# Side-chain swaps in a minibinder against a HEPN domain protein

The target is a HEPN domain-containing protein from a Candidatus Gottesmanbacteria bacterium; the sequence here may be just one domain of it.

Target sequence: MNTYIALSSLAMDLDRVSIGLYRKSYKMADRFAEEALKRRREIDGKKVKPYIVKLLGDMERSLKSADNDRKAEDTLMYSTLFQNAALAIK

Our 94-residue minibinder starts as: DPALSGKLGSPRRQIKATIKAIKKTSERRREARERGADEEVLERIEEELEDLRDDLNELMRYFKGVAELLGPEAEEAYEELKEEADEALELIDE

Computed backbone of the complex, before any changes:
């Protein structure tokens, strides 16, 4: 299922952003943030709950933030919530 | 501890935002009831509140899971937040 794959891939990218930020590996974090934004564009908002659409927007804003400490917190949370959303679609 | 604060900050902010949305949507429901809005309008507002209930419950579960890993101070923060969340959930049932 395309939406399941897209949400699962997004969750994995965001996990890598969080890991990169906590390790201060900013090139790694930036690379996976770019992949997350690409994956976000592949998710059809009509195929997920409105709450997930809201979280996707919040996640995009967080990835564009210069506040790396908050971004690391945010991406860890979003990774978990989007993985849960992917599993709920199956 | 900054590591402790960092793991709970994001879910706390989302929970607070969801509680605020519940309060605003509950007020919209009260106002619609007072003006005699038709059943279709009221049903849409009720659907919004049920979605917000599900969202808040998912966020509270996430917060609780992280708090249990972090220890007593984090568990106390969860209990305080739970009181606020429960009050918001009661508004949905009004």
């Amino acid at each position: 299922m395309n939406t399941y794959i897209a949400l699962s891939s997004l969750a994995m990218d965001l996990d890598r952003v969080s890991i990169g930020l906590y390790r201060k590996s900013y090139k790694m974090a930036d690379r996976f943030a770019e992949e997350a934004l690409k994956r976000r564009r592949e998710i059809d908002g009509k195929k997920v709950k409105p709450y997930i659409v809201k979280l996707l927007g919040d996640m995009e804003r967080s990835l564009k933030s210069a506040d790396n400490d908050r971004k690391a917190e945010d991406t860890l949370m979003y990774s978990t919530l989007f993985q849960n959303a992917a599993l709920a679609i199956k | 501890d900054p590591a402790l604060s960092g793991k709970l900050g994001s879910p706390r902010r989302q929970i607070k935002a969801t509680i605020k949305a519940i309060k605003k949507t509950s007020e919209r429901r009260r106002e619609a009831r007072e003006r005699g809005a038709d059943e279709e309008v009221l049903e849409r507002i009720e659907e919004e509140l049920e979605d917000l209930r599900d969202d808040l419950n998912e966020l509270m579960r996430y917060f609780k899971g992280v708090a249990e890993l972090l220890g007593p101070e984090a568990e106390e923060a969860y209990e305080e937040l739970k009181e606020e969340a429960d009050e918001a959930l009661e508004l949905i049932d009004e």

The site is a helical surface that includes target Y22, P50 to L55, and R70 to N84. All the structures and binding outcomes here come from computation, not measurement.

Each step makes one or more swaps in the incumbent, the best design so far, and is judged against it. The first incumbent is the starting design, which has no reliable pose on the target.

## Step 1: R13→Q

Q: Binder R13, in helix 1, has no established contacts. True or false: R13→Q is predicted to boost affinity.

A: False; predicted affinity goes down. The charge is gone, but with neither design docked reliably, contacts offer no explanation.

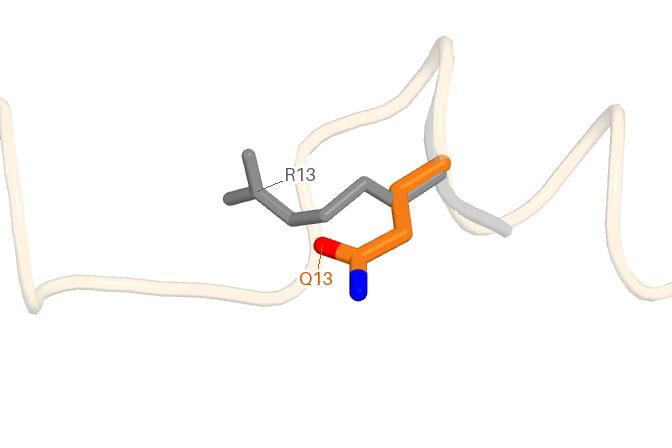
R13→Q, with the old binder overlaid on the new pose and no target residue near enough to draw; close-ups show old side chains gray, new ones orange and target residues blue. In every panel, a dashed line is a polar contact in that particular model; the description keeps to bonds found in a majority of the models.

## Step 2: Q14→K

Q: Binder Q14, also in helix 1, has no known partner. Is Q14→K predicted to strengthen or weaken binding?

A: Neither; predicted binding stays about the same. The added positive charge leaves the pose unresolved, and we keep the starting design.

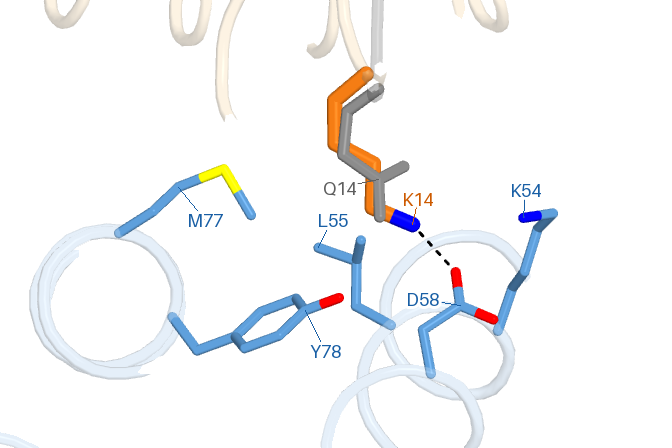
Q14→K with target K54, L55, D58, M77 and Y78.

## Step 3: S10→Y

Q: Binder S10 is a small helix 1 residue, so far without defined contacts. In the model, does S10→Y favour binding or disfavour it?

A: It disfavours it. The bulky ring brings no dependable pose, so the cause stays open.

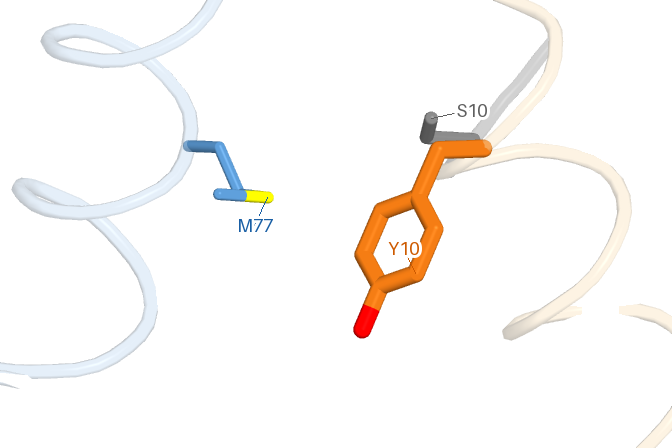
S10→Y with target M77, the old binder overlaid on the new pose.

## Step 4: G6→A

Q: Binder G6 lies in the loop before helix 1, with no settled partner. Does G6→A reduce the predicted hold on the target?

A: Yes, the modelled hold is reduced. Alanine restricts the backbone more than glycine, which might matter, but there is no trustworthy pose to check.

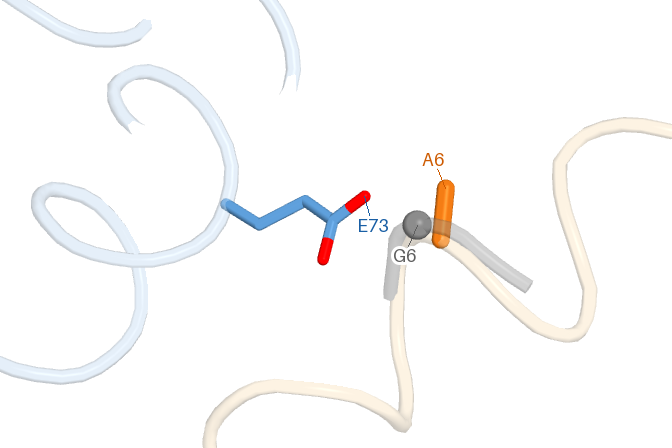
G6→A with target E73.

## Step 5: G9→R + D55→V

Q: Neither binder G9 in helix 1 nor D55 in helix 2 has defined contacts. Is G9→R + D55→V expected to bind worse?

A: No, far better in the prediction, and a credible pose appears. R9 rests against target E73 and forms a salt bridge with it, while V55 packs against target Y51. A charge pair on one helix and a nonpolar contact on the other may anchor the binder, though we cannot divide the credit. This becomes the incumbent.

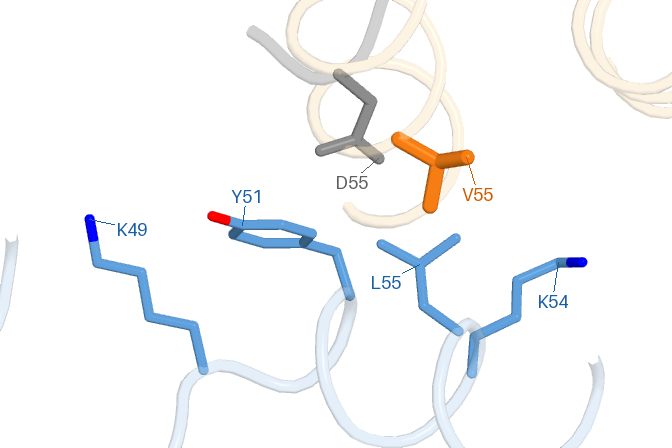
D55→V with target K49, Y51, K54 and L55.

## Step 6: L52→K + D54→F

Q: In helix 2, binder L52 grazes target K54, and binder D54 lies against target Y51. True or false: L52→K + D54→F boosts computed affinity.

A: False; computed affinity falls sharply, and the pose becomes unreliable. The new lysine may repel target K54, or the phenylalanine may crowd Y51. Either could be responsible.

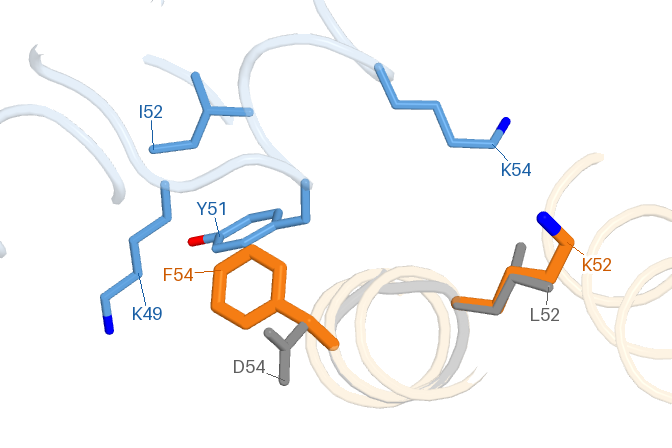
L52→K + D54→F with target K49, Y51, I52 and K54, the variant overlaid on the earlier pose.

## Step 7: S10→Q

Q: Binder S10 now hydrogen-bonds to target D74, including its backbone, and nestles against D74 and M77. Is S10→Q predicted to strengthen or weaken binding?

A: It is predicted to weaken it greatly, leaving no dependable pose. Glutamine can hydrogen-bond too, but is probably too long for this space, which would also fit the result with tyrosine.

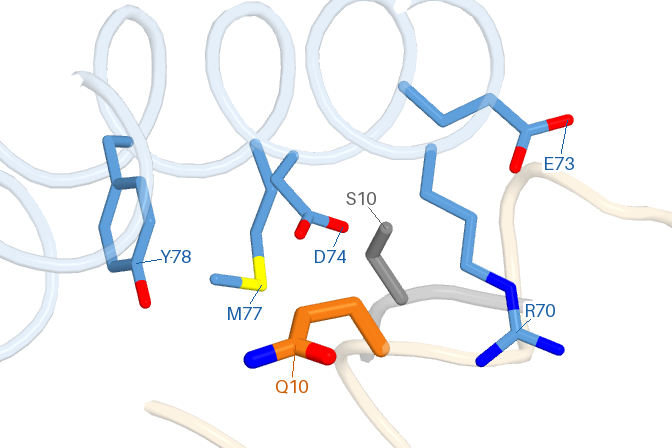
S10→Q with target R70, E73, D74, M77 and Y78.

## Step 8: R13→S + L59→F

Q: Binder R13 forms a salt bridge with target D74 and leans on R70 despite their like charges. Binder L59, in helix 2, just brushes target M77 and L81. Does R13→S + L59→F favour modelled binding or disfavour it?

A: The model disfavours it. F59 packs against target L55, M77 and L81, but S13 makes no lasting contact. Binder S10 loses its packing on D74 and its bond to that backbone, and binder R9 comes near the like-charged R70. The losses along helix 1 may outweigh the new packing, though neither swap is isolated.

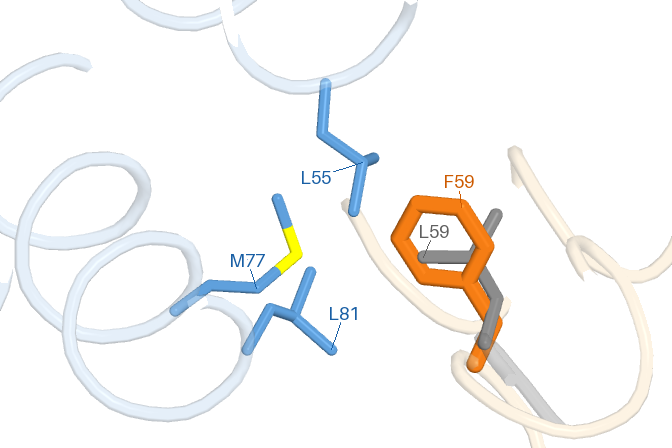
L59→F with target L55, M77 and L81.

## Step 9: L59→N

Q: Binder L59 has only that glancing contact with target M77 and L81. Does L59→N reduce the computed hold?

A: Yes, the computed hold is much reduced. N59 skims the same residues, so contacts do not explain the drop. Asparagine suits helices poorly and might unsettle helix 2.

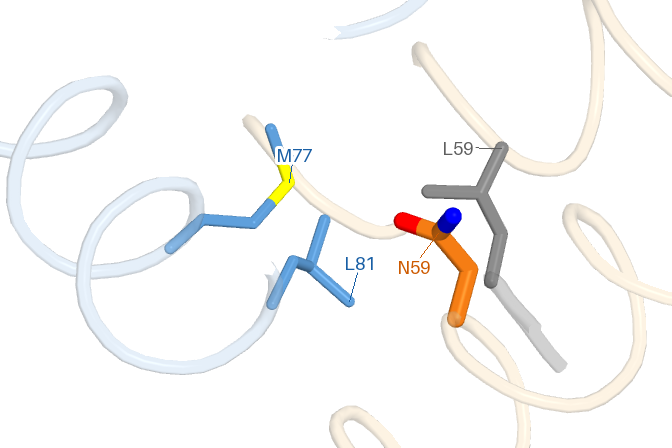
L59→N with target M77 and L81.

## Step 10: E58→M

Q: Binder E58, in helix 2, rests on target Y51. Is the E58→M variant expected to bind worse?

A: Yes, predicted binding is worse. M58 keeps Y51 and also reaches target L81, so the contacts do not account for the loss. More nonpolar packing is no guarantee of a better design.

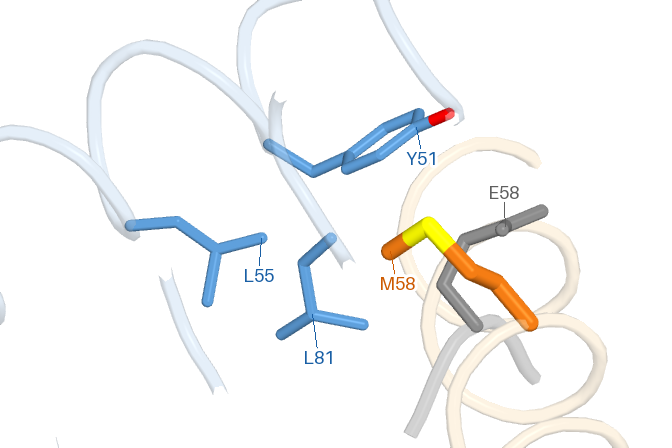
E58→M with target Y51, L55 and L81.

## Step 11: R9→S + D54→I

Q: Binder R9 pairs with target E73, and binder D54 touches target Y51. True or false: R9→S + D54→I raises predicted affinity.

A: False; predicted affinity drops steeply. S9 has no stable partner. I54 still meets Y51, as binder D51 now does, but binder E58 leaves Y51 and binder Y62 leaves target L81. Both the lost salt bridge and the rearranged helix 2 contacts could contribute.

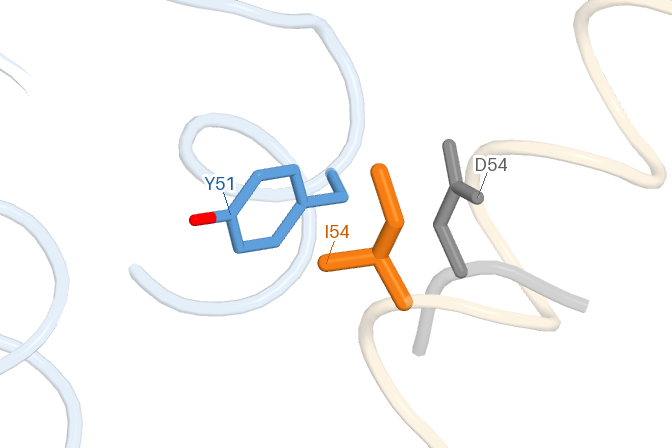
D54→I with target Y51.

## Step 12: Y62→E

Q: Binder Y62, in helix 2, lies across target M77, T80 and L81. Is Y62→E predicted to strengthen or weaken binding?

A: It is predicted to weaken it severely, and the pose is no longer credible. This largely nonpolar patch probably suits a broad ring far better than a carboxylate, which is costly to take out of water.

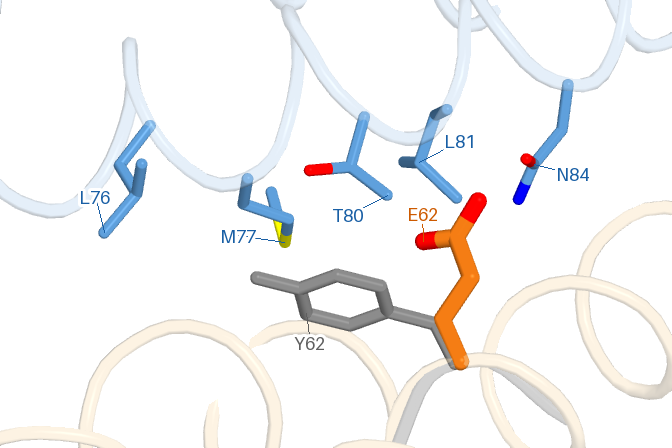
Y62→E with target L76, M77, T80, L81 and N84, the variant overlaid on the earlier pose.

## Step 13: R9→E

Q: Binder R9 makes its salt bridge with target E73. Does R9→E favour binding in the model, or disfavour it?

A: It disfavours it. E9 finds no steady contact, as we might expect of one acid facing another. Like the serine variant, this suggests that arginine's reach and charge help here.

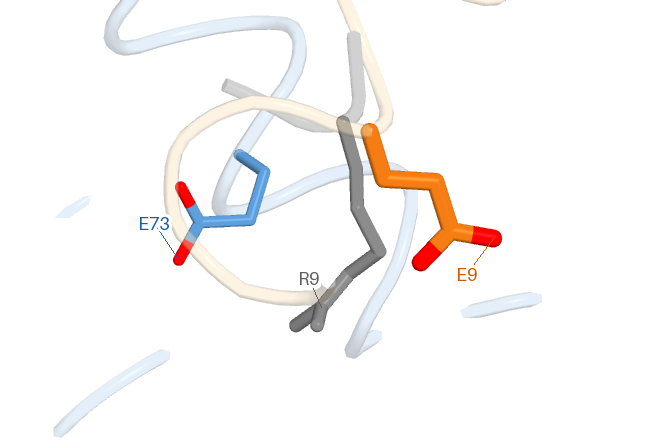
R9→E with target E73.

## Step 14: R13→H

Q: Binder R13 sits against target R70 and pairs with D74. Does R13→H reduce the predicted hold?

A: Yes, the predicted hold is far weaker. H13 still touches R70, but the salt bridge is gone; histidine is shorter and mostly neutral. That may contribute, although glutamine also fared worse here before any pose was established.

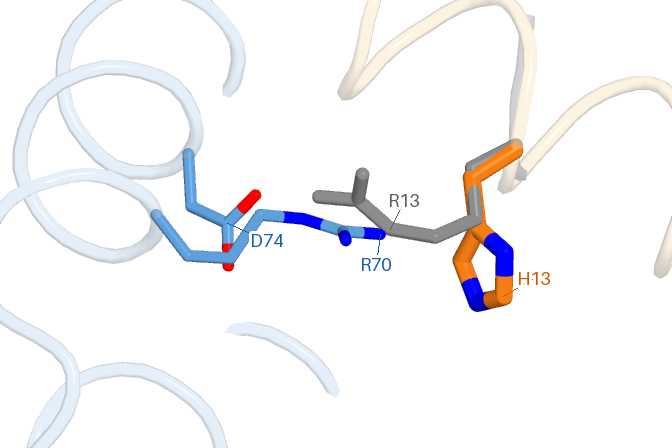
R13→H with target R70 and D74.

## Step 15: S10→W + V55→A

Q: Binder S10 fits against target D74 and M77, and binder V55 against target Y51. Is S10→W + V55→A expected to bind worse?

A: Yes, far worse in the model, with no reliable pose. Tryptophan plausibly overfills the serine's space, while alanine offers Y51 less surface. We cannot separate these effects.

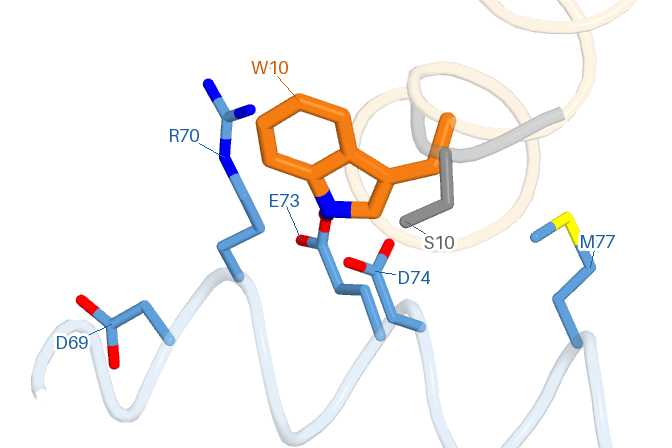
S10→W with target D69, R70, E73, D74 and M77.

## Step 16: Q14→L

Q: Binder Q14 makes only faint contact with target D58 and Y78. True or false: Q14→L boosts predicted affinity.

A: True, predicted affinity goes up. L14 packs against target M77 and Y78, whose nonpolar surfaces probably suit leucine better than a polar side chain. This is the new incumbent.

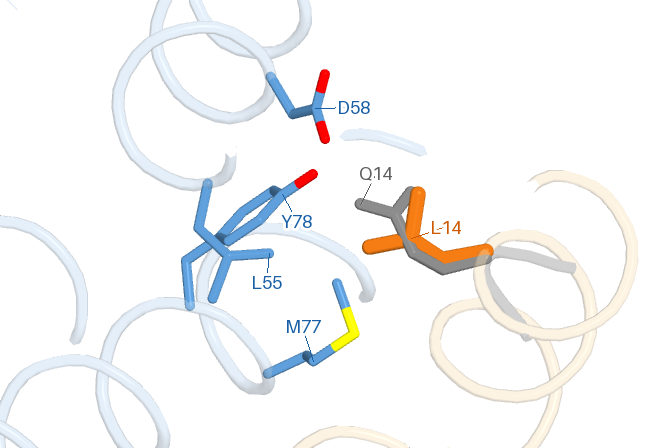
Q14→L with target L55, D58, M77 and Y78.

## Step 17: D51→A

Q: Binder D51, in helix 2, rests against target P50. Is D51→A predicted to strengthen or weaken binding?

A: It is predicted to strengthen it. A51 touches both P50 and target K54, and binder E48 gains a salt bridge with K54. A small, uncharged, helix-friendly residue may let the surfaces settle together. We carry this swap forward.

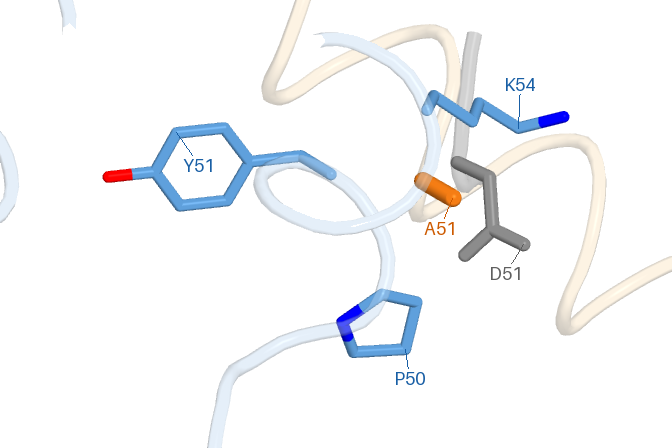
D51→A with target P50, Y51 and K54.

## Step 18: L59→Q

Q: In the current incumbent, binder L59 packs against target L81. Does L59→Q favour computed binding or disfavour it?

A: The computation favours it, and the swap is kept. Q59 itself has no persistent target contact. Instead, backbone hydrogen bonds appear from binder G6 to target Y22, and from binder K7 and R9 to target E73. Meanwhile R9 loses its salt bridge, and S10 loses its packing on D74 and its bond to that backbone.

The benefit seems indirect, perhaps a reseating of the binder. Polarity alone cannot explain it, since asparagine fared so badly, albeit in an earlier incumbent. Glutamine's better fit to a helix may matter.

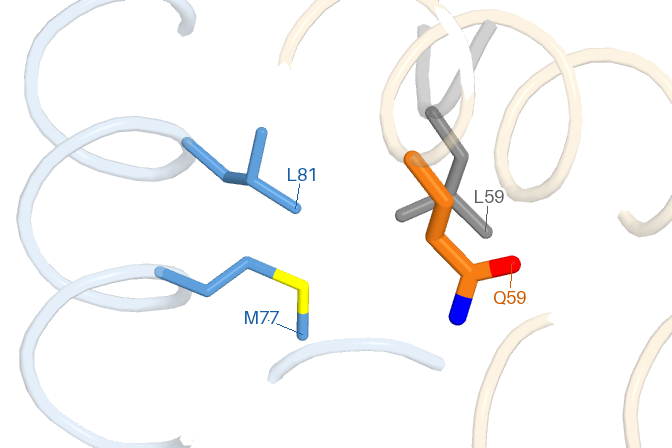
L59→Q with target M77 and L81.

## The resulting design

The best design overall carries G9→R + Q14→L + D51→A + D55→V + L59→Q. Its predicted binding is far better than the starting design's, and its interface is modelled with confidence.

Final sequence: DPALSGKLRSPRRLIKATIKAIKKTSERRREARERGADEEVLERIEEELEALRDVLNEQMRYFKGVAELLGPEAEEAYEELKEEADEALELIDE

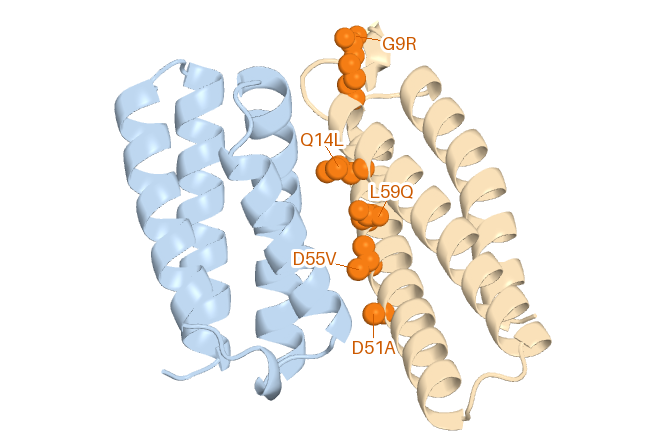
The final complex, target pale blue and binder pale orange, with side chains that differ from the start as orange spheres.

## What this target wants from a binder

Around target R70, E73 and D74, the predictions favour a close polar fit. Binder G6, K7, R9 and S10 make backbone hydrogen bonds with E73, and G6 also bonds to Y22. Position 10 appears to need a small side chain like serine, which hydrogen-bonds to D74. Arginine is preferred at 9 and 13, although neither retains its salt bridge in the final model, so charge pairing is unlikely to be the whole reason.

Around target M77, Y78 and T80, they favour nonpolar cover: binder P11 against M77, leucine at 14 against Y78, and tyrosine at 62 across M77 and T80.

Around target P50, Y51, K54 and L55, they favour compact side chains, with alanine at binder 51 and valine at 55, though valine was never tested alone. Binder L52, D54 and E58 complete this surface. Glutamine is favoured at 59 despite lacking a steady contact.

The predictions argue against bulk at binder 10, acids at 9 or 62, shorter replacements at 13, alanine at 6, methionine at 58 and asparagine at 59. Large nonpolar residues at 54 are suspect, but were tried only alongside other swaps.